# Fitting an antibody to a FeoA-like domain

A surface that mixes lysines and arginines with an oily N-terminal stretch poses two problems at once: charged groups need partners to replace the water they lose, while hydrocarbon needs a close fit. Such was the site on this target, a ferrous iron transporter FeoA-like domain-containing protein from Bacillota.

Target sequence: MLSLVMAPLNVNYKILRIKSLGDSNVTESHLASLGFVKDAAIKVVNENDGNLIVSIKDSRVAIGKDIAKKY

Starting antibody Fv: VH: EVQLEQSGAELMKPGASVKISCKATGYISTYDLIEWIKQRPGHSLEWIGEIDISDGDTYYNEKVKGKVTFTADASSNTAYMQLSSLTSEDSAVYYCARLARYNVYWGQGTTLTVSS VL: DIELTQSPATLSVTPGDSVSLSCRASQSVDKGLHWYQQKSHESPRLLIKYASTRMSGIPSRFSGSGSGTDFTLSINSVETEDFGVYFCQQDYSDPVTFGGGTKLDIK

The two are predicted to dock like this:
Amino acid sequence: MLSLVMAPLNVNYKILRIKSLGDSNVTESHLASLGFVKDAAIKVVNENDGNLIVSIKDSRVAIGKDIAKKY
Amino acid sequence: EVQLEQSGAELMKPGASVKISCKATGYISTYDLIEWIKQRPGHSLEWIGEIDISDGDTYYNEKVKGKVTFTADASSNTAYMQLSSLTSEDSAVYYCARLARYNVYWGQGTTLTVSS
Amino acid sequence: DIELTQSPATLSVTPGDSVSLSCRASQSVDKGLHWYQQKSHESPRLLIKYASTRMSGIPSRFSGSGSGTDFTLSINSVETEDFGVYFCQQDYSDPVTFGGGTKLDIK
Repeated sequence: MLSLVMAPLNVNYKILRIKSLGDSNVTESHLASLGFVKDAAIKVVNENDGNLIVSIKDSRVAIGKDIAKKY
Repeated sequence: EVQLEQSGAELMKPGASVKISCKATGYISTYDLIEWIKQRPGHSLEWIGEIDISDGDTYYNEKVKGKVTFTADASSNTAYMQLSSLTSEDSAVYYCARLARYNVYWGQGTTLTVSS
Repeated sequence: DIELTQSPATLSVTPGDSVSLSCRASQSVDKGLHWYQQKSHESPRLLIKYASTRMSGIPSRFSGSGSGTDFTLSINSVETEDFGVYFCQQDYSDPVTFGGGTKLDIK
């Protein structure tokens, strides 16, 4: 309900579902290959105006706010 | 400031369908998620699901499968929830809520009464 | 589904009292537990997100704690405007679920 964009820094967040990204199957496949899948655990490690750096599977991934709202 | 205005109260007969609207006004952002919540007296709040107004992407609580349909009109910044095959169990107050970056904004609620 | 059990069902207090409201989950929700206030004839209002993060504009007398299965909403020195129903909600596991609520009443 509150989505990834409202998650505080360094709190475990679990992806409930992957919402449609609408305009890029390549982006969806790339994020899935990095571990952005249902039930994956992630943490927000940095945030600037809705743009996030998240930690997932010991990797750090930058996502823009238009993508972050989908998780 | 974001405001959510829901359509007015509805009195319906069993078996009918109804469509409830939720119009967002004020600040326009990339956070276009609308949540729908059902509240019956004497029952827990029930999460119905969500719709992204920007692209119409929907996600439903499995318990409402076949009962509820979400649609959206991005140009008017309005989300819709249709309830079909109404029964007395559908009598409730229905809220929409808009997720924003720093807050959650709620509509005023729409009272649906289904009477035999 | 994760069941959220709130206790007590009703809590009667005098303004100035301090209170604690309990929410227990049937399985771990980590910190994915949120608190809402609903006053009579009003929409719910998000108070606390992710167990302990107070929303902007919420008075500091409200605080949340817990993780996993046991969560507490605390109100220090209850004010007359605080009376109403308090709900917990989890979105750690699908589907999203709410607790049954605790009614905070004037004694």

All structures and effects described here were predicted by models, and none was tested in the laboratory. H: and L: mark the antibody's heavy and light chains, each numbered sequentially, and residues without a prefix belong to the target.

## Step 1: H:D57S

H:Asp57, in CDR-H2, formed a salt bridge with Arg17 and a hydrogen bond to the backbone of Ser20. Changing it to serine was expected to hurt. Serine only grazed Ser20 and Lys70, probably too short and, being neutral, poorly suited to this basic patch. The starting design was kept.

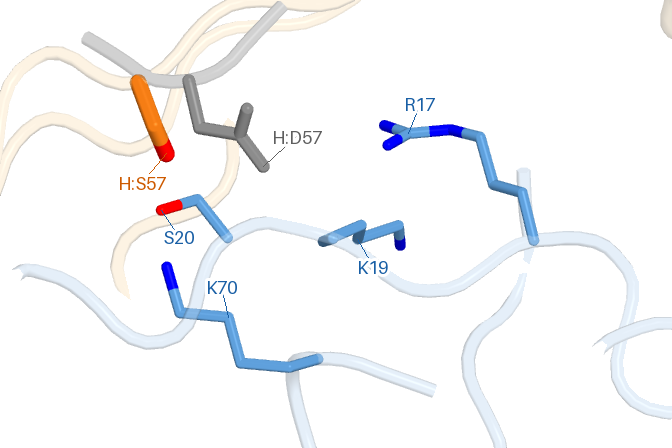
H:D57S near Arg17, Lys19, Ser20 and Lys70, with the old side chain gray, the new one orange and target residues blue. These views use one predicted model apiece and draw its polar contacts as dashes; a bond that most other predictions lack is treated as absent in the text.

## Step 2: H:T30S

H:Thr30, in CDR-H1, lay just within reach of Lys65 and Lys69. With serine there, the modelled interaction stayed about the same, and the mutation was not adopted. Serine still brushed Lys65, and the missing methyl group apparently mattered little.

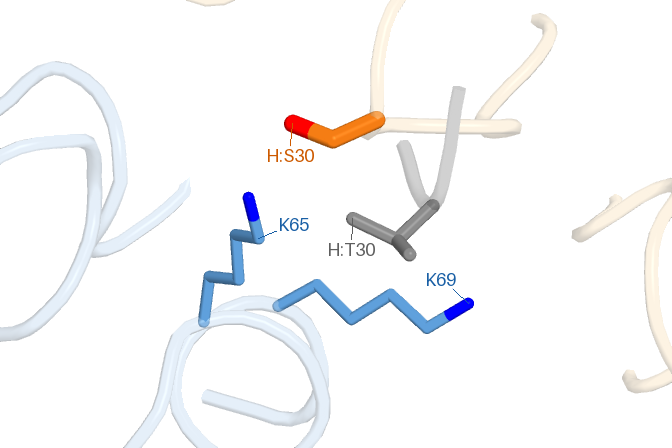
H:T30S beside Lys65 and Lys69.

## Step 3: L:D94Y

L:Asp94, in CDR-L3, made only slight contact with Leu16. Tyrosine was computed to be highly unfavorable, and no reliable complex emerged. So small a contact does not explain the loss, though added bulk or the removal of an acid near a basic surface might.

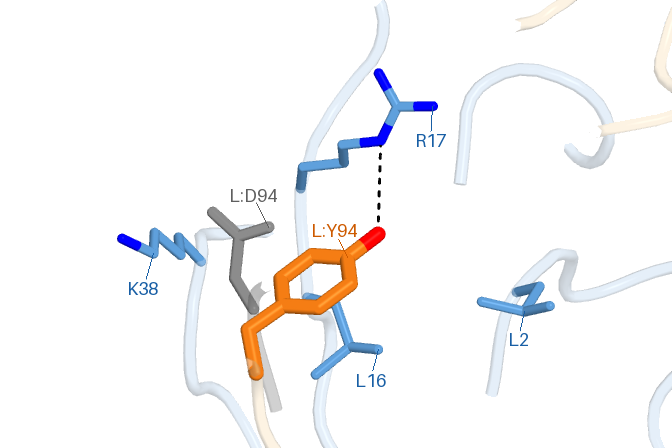
L:D94Y with Leu2, Leu16, Arg17 and Lys38.

## Step 4: L:D91L

L:Asp91, also in CDR-L3, rested against Met1 and hydrogen-bonded to the backbone of Met1 and Leu2. Leucine made the modelled interaction weaker. It packed against Leu2, but both hydrogen bonds vanished. Even an oily segment has a polar backbone, which a hydrocarbon side chain presumably left unsatisfied.

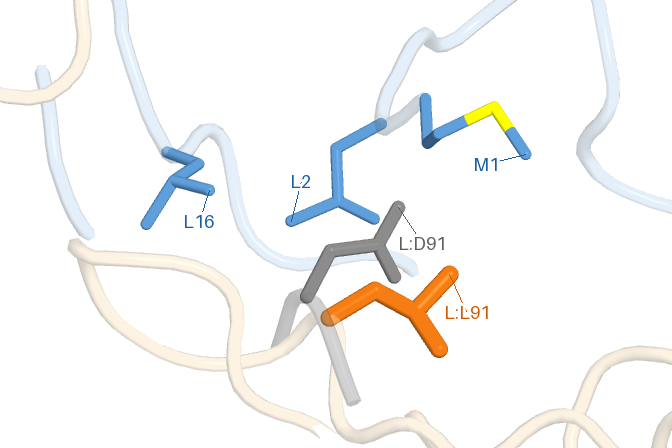
L:D91L beside Met1, Leu2 and Leu16.

## Step 5: H:Y59M, H:L99K, L:H34Q and L:Y50G

H:Tyr59 lay against Arg17, H:Leu99 against Leu2, Ser3 and Met6, and L:His34 against Leu2. L:Tyr50 covered Ala7, Pro8, Val11 and Tyr13. Together, the four mutations were expected to hurt badly, and the antibody could not be placed with confidence. Losing a broad ring and putting a charge among oily residues were plausible causes, but neither was tested alone.

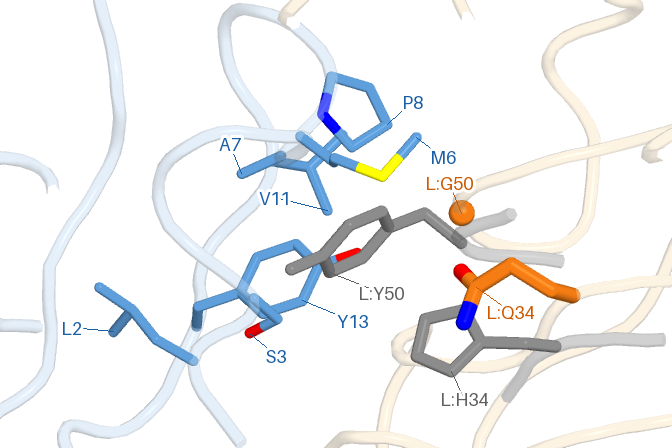
L:Y50G and L:H34Q near Leu2, Met6, Ala7, Pro8, Val11 and Tyr13.

## Step 6: H:E50S, H:T58L, L:K31F and L:Y50L

H:Glu50 formed salt bridges with Arg17 and Lys19, while H:Thr58 skimmed Arg17. L:Lys31 touched Val11, next to the patch covered by L:Tyr50. This combination was computed to be very unfavorable and gave no dependable binding geometry. Removal of the acid or the ring may have been responsible, though the effects could not be separated.

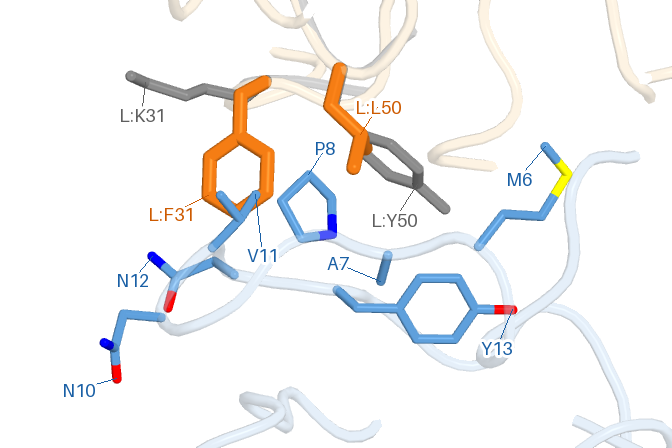
L:Y50L and L:K31F laid onto the earlier design's pose, near Ala7, Pro8, Val11 and Tyr13.

## Step 7: L:T53R

L:Thr53, in CDR-L2, sat against Pro8. With arginine, the modelled interaction became much weaker and the complex had no convincing arrangement. A long, charged side chain probably fitted poorly where a compact one had met the proline ring.

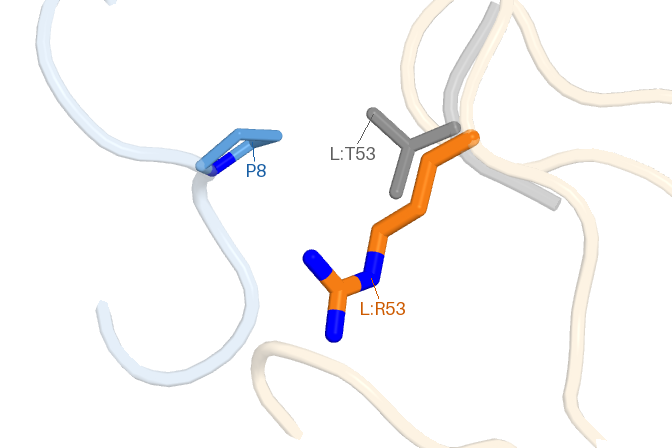
L:T53R laid onto the earlier design's pose, beside Pro8.

## Step 8: L:Y92R

L:Tyr92, in CDR-L3, leaned on Lys14 and hydrogen-bonded to it through its own backbone. Arginine was computed to be roughly neutral and was not kept. It still packed against Lys14 and gained a salt bridge with Asp39, which may have offset the cost of bringing two positive charges together.

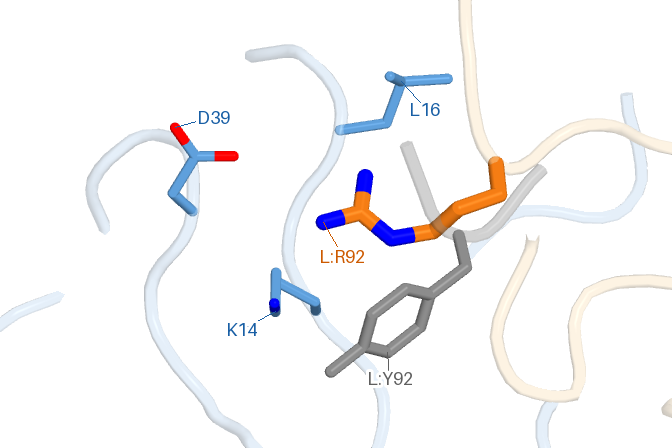
L:Y92R with Lys14, Leu16 and Asp39.

## Step 9: H:S54G

H:Ser54, in CDR-H2, hydrogen-bonded to Lys69. Glycine was expected neither to help nor to hurt, so serine stayed. Glycine made no lasting contact, suggesting that the bond was worth little, perhaps because H:Asp52 also paired with that lysine.

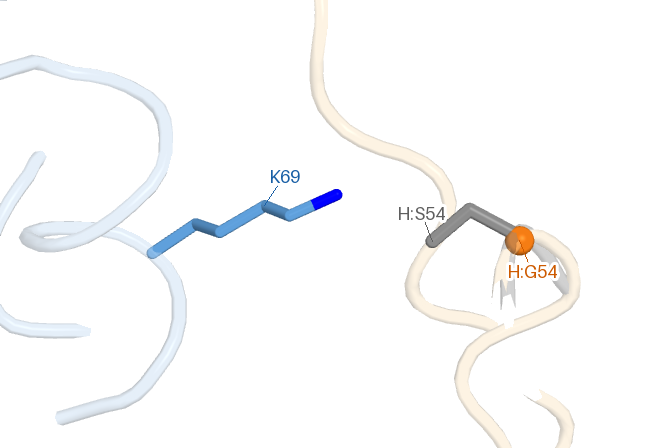
H:S54G beside Lys69.

## Step 10: H:N103W

H:Asn103, in CDR-H3, had only a glancing contact with Met6. Tryptophan made the modelled interaction far weaker. The ring found no stable partner, and the salt bridge from nearby H:Arg101 to Glu47 disappeared. Its bulk may have disturbed the loop.

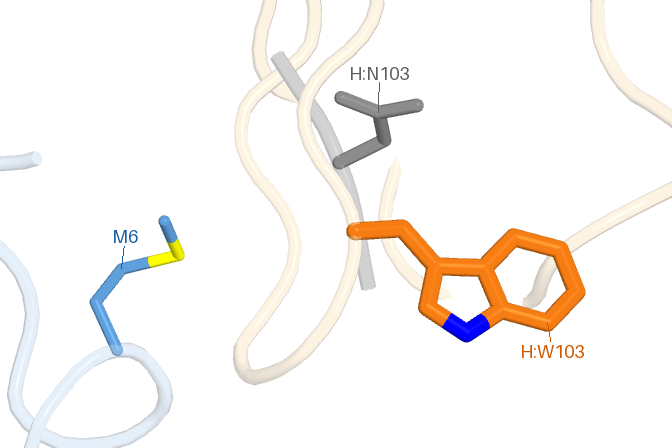
H:N103W beside Met6.

## Step 11: H:L33Y

H:Leu33, in CDR-H1, packed against Lys19. Tyrosine was computed to be favorable, and this variant became the best design so far. The ring reached both Lys19 and Lys69, while L:Asp94 gained a salt bridge with Arg17. Lysine carries its charge on a hydrocarbon stalk, and the larger ring probably covered these stalks better.

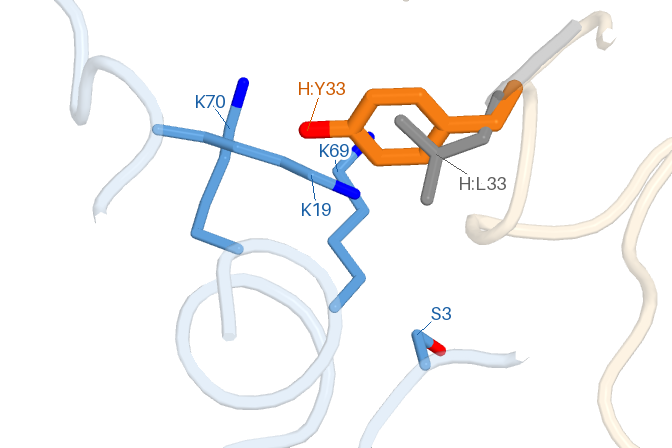
H:L33Y with Ser3, Lys19, Lys69 and Lys70.

## Step 12: H:Y31Q

H:Tyr31, in the same loop, lay against Val5 and Lys69. Glutamine was expected to hurt relative to the H:L33Y design and was dropped. It kept the Lys69 contact but lost Val5, and the salt bridges from H:Asp52 to Lys69 and H:Arg101 to Glu47 broke. The ring may have helped hold the heavy chain in position.

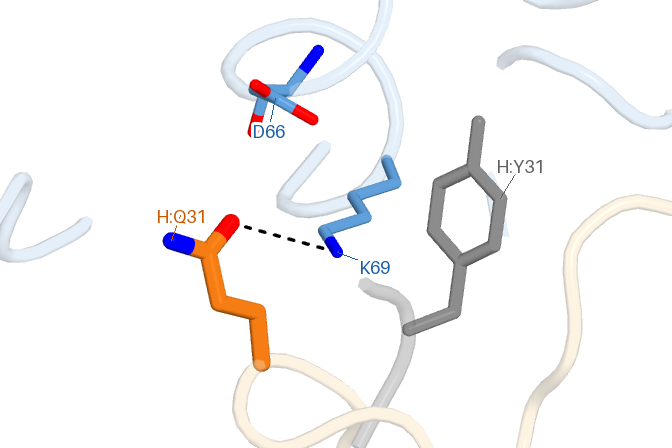
H:Y31Q near Asp66 and Lys69, with the old binder laid onto the new pose.

## Step 13: H:T30S, H:L99A, L:K31V and L:Y92E

In the best design so far, H:Thr30 hydrogen-bonded through its backbone to Lys69, H:Leu99 touched Leu2, L:Lys31 touched Val11, and L:Tyr92 retained its packing and backbone bond with Lys14. The modelled interaction got stronger with these four mutations, and all were carried forward.

L:Glu92 preserved both Lys14 contacts and added a salt bridge to it. The other three made only light contacts: H:Ser30 with Lys69, H:Ala99 with Met1 and Met6, and L:Val31 with Val11 and Asn12. Adding an acid and removing a lysine plausibly suited the basic surface, but no single mutation could be credited.

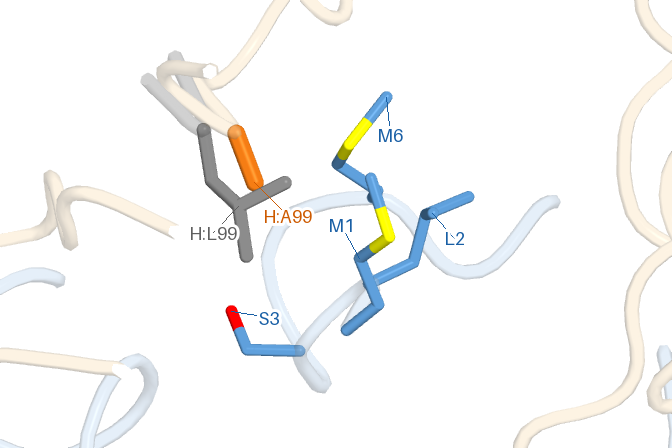
H:L99A with Met1, Leu2, Ser3 and Met6.

## Step 14: H:Y59E

H:Tyr59, in CDR-H2, still rested on Arg17. Glutamate was computed to be strongly unfavorable compared with the step 13 design. It formed no salt bridge and scarcely reached Lys19. Opposite charge was apparently no substitute for the ring's packing, particularly in an already acidic loop.

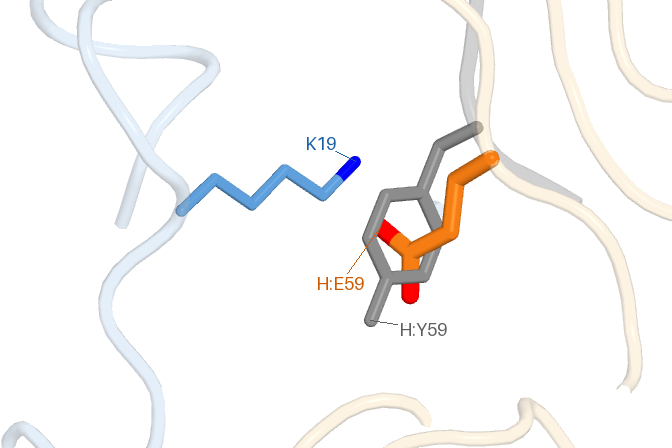
H:Y59E near Lys19, with the old binder laid onto the new pose.

## Step 15: L:P95T

L:Pro95, in CDR-L3, had no persistent contact with the target. Threonine was expected to help, and the variant became the best design so far. It made no steady contact either, but H:Tyr102 gained a hydrogen bond to Glu47 and L:Asp30 one to the backbone of Lys14, while H:Glu50 and H:Tyr59 let go of Arg17. The benefit was presumably indirect, with a less constrained loop letting the antibody settle differently.

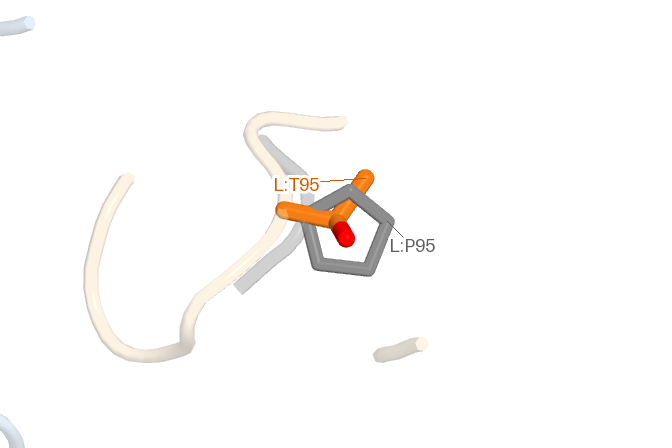
L:P95T, with the old binder laid onto the new pose and no target residue close enough to draw.

## Step 16: H:D55I, L:D30N, L:Y50R and L:T53I

H:Asp55 by now had no regular partner, whereas L:Asp30 held Lys14 and L:Thr53 touched Pro8. L:Tyr50 covered Met6, Ala7, Pro8 and Tyr13 and hydrogen-bonded to the backbone of Ser3. These mutations made the modelled interaction much weaker, left no trustworthy complex and were discarded. They removed two acids and put a positive charge on an oily patch, any of which could have contributed.

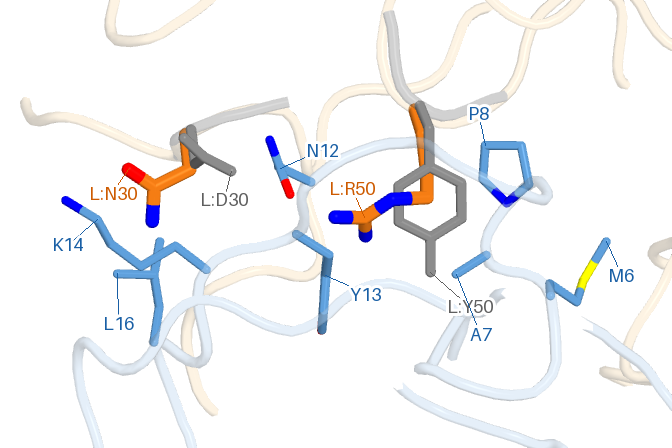
L:Y50R and L:D30N laid onto the earlier design's pose, near Met6, Pro8, Tyr13 and Lys14.

## What the predictions favored

The best design overall came from step 15 and carried H:T30S, H:L33Y, H:L99A, L:K31V, L:Y92E and L:P95T. Its predicted interaction was far stronger than that of the starting antibody, with a confidently modelled interface.

Final sequence: VH: EVQLEQSGAELMKPGASVKISCKATGYISSYDYIEWIKQRPGHSLEWIGEIDISDGDTYYNEKVKGKVTFTADASSNTAYMQLSSLTSEDSAVYYCARAARYNVYWGQGTTLTVSS VL: DIELTQSPATLSVTPGDSVSLSCRASQSVDVGLHWYQQKSHESPRLLIKYASTRMSGIPSRFSGSGSGTDFTLSINSVETEDFGVYFCQQDESDTVTFGGGTKLDIK

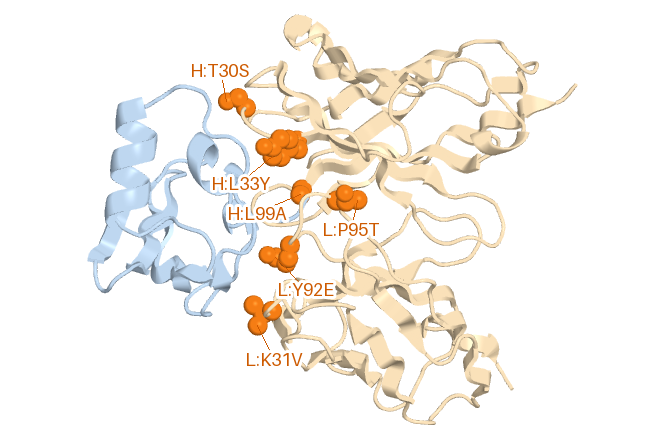
The final complex, with the target pale blue, the binder pale orange and side chains that differ from the start as orange spheres.

On the basic face, the predictions favored tyrosines at H:31, H:33 and H:59, with the latter two lying against Lys19. Acids completed this face: H:Asp32 paired with Lys65, H:Glu50 with Lys19 and H:Asp52 with Lys69. Glu47 took the opposite charge from H:Arg101 and a hydrogen bond from H:Tyr102. L:Glu92 ended up against Leu16, so its bridge to Lys14 appeared dispensable.

Along the N-terminal stretch, the models favored L:Asp91, which bound the backbone of Met1 and Leu2 and ultimately paired with Arg17. They also favored a compact L:Thr53 against Pro8 and, away from the target, threonine over proline at L:95. L:Tyr50 covered the neighboring oily patch, and every variant lacking it fared badly, although each carried other mutations too.

The predictions argued against large rings at L:94 or H:103, arginine beside Pro8, removing acids that were making polar contacts, and trading a well-packed tyrosine on the heavy chain for a polar or charged side chain.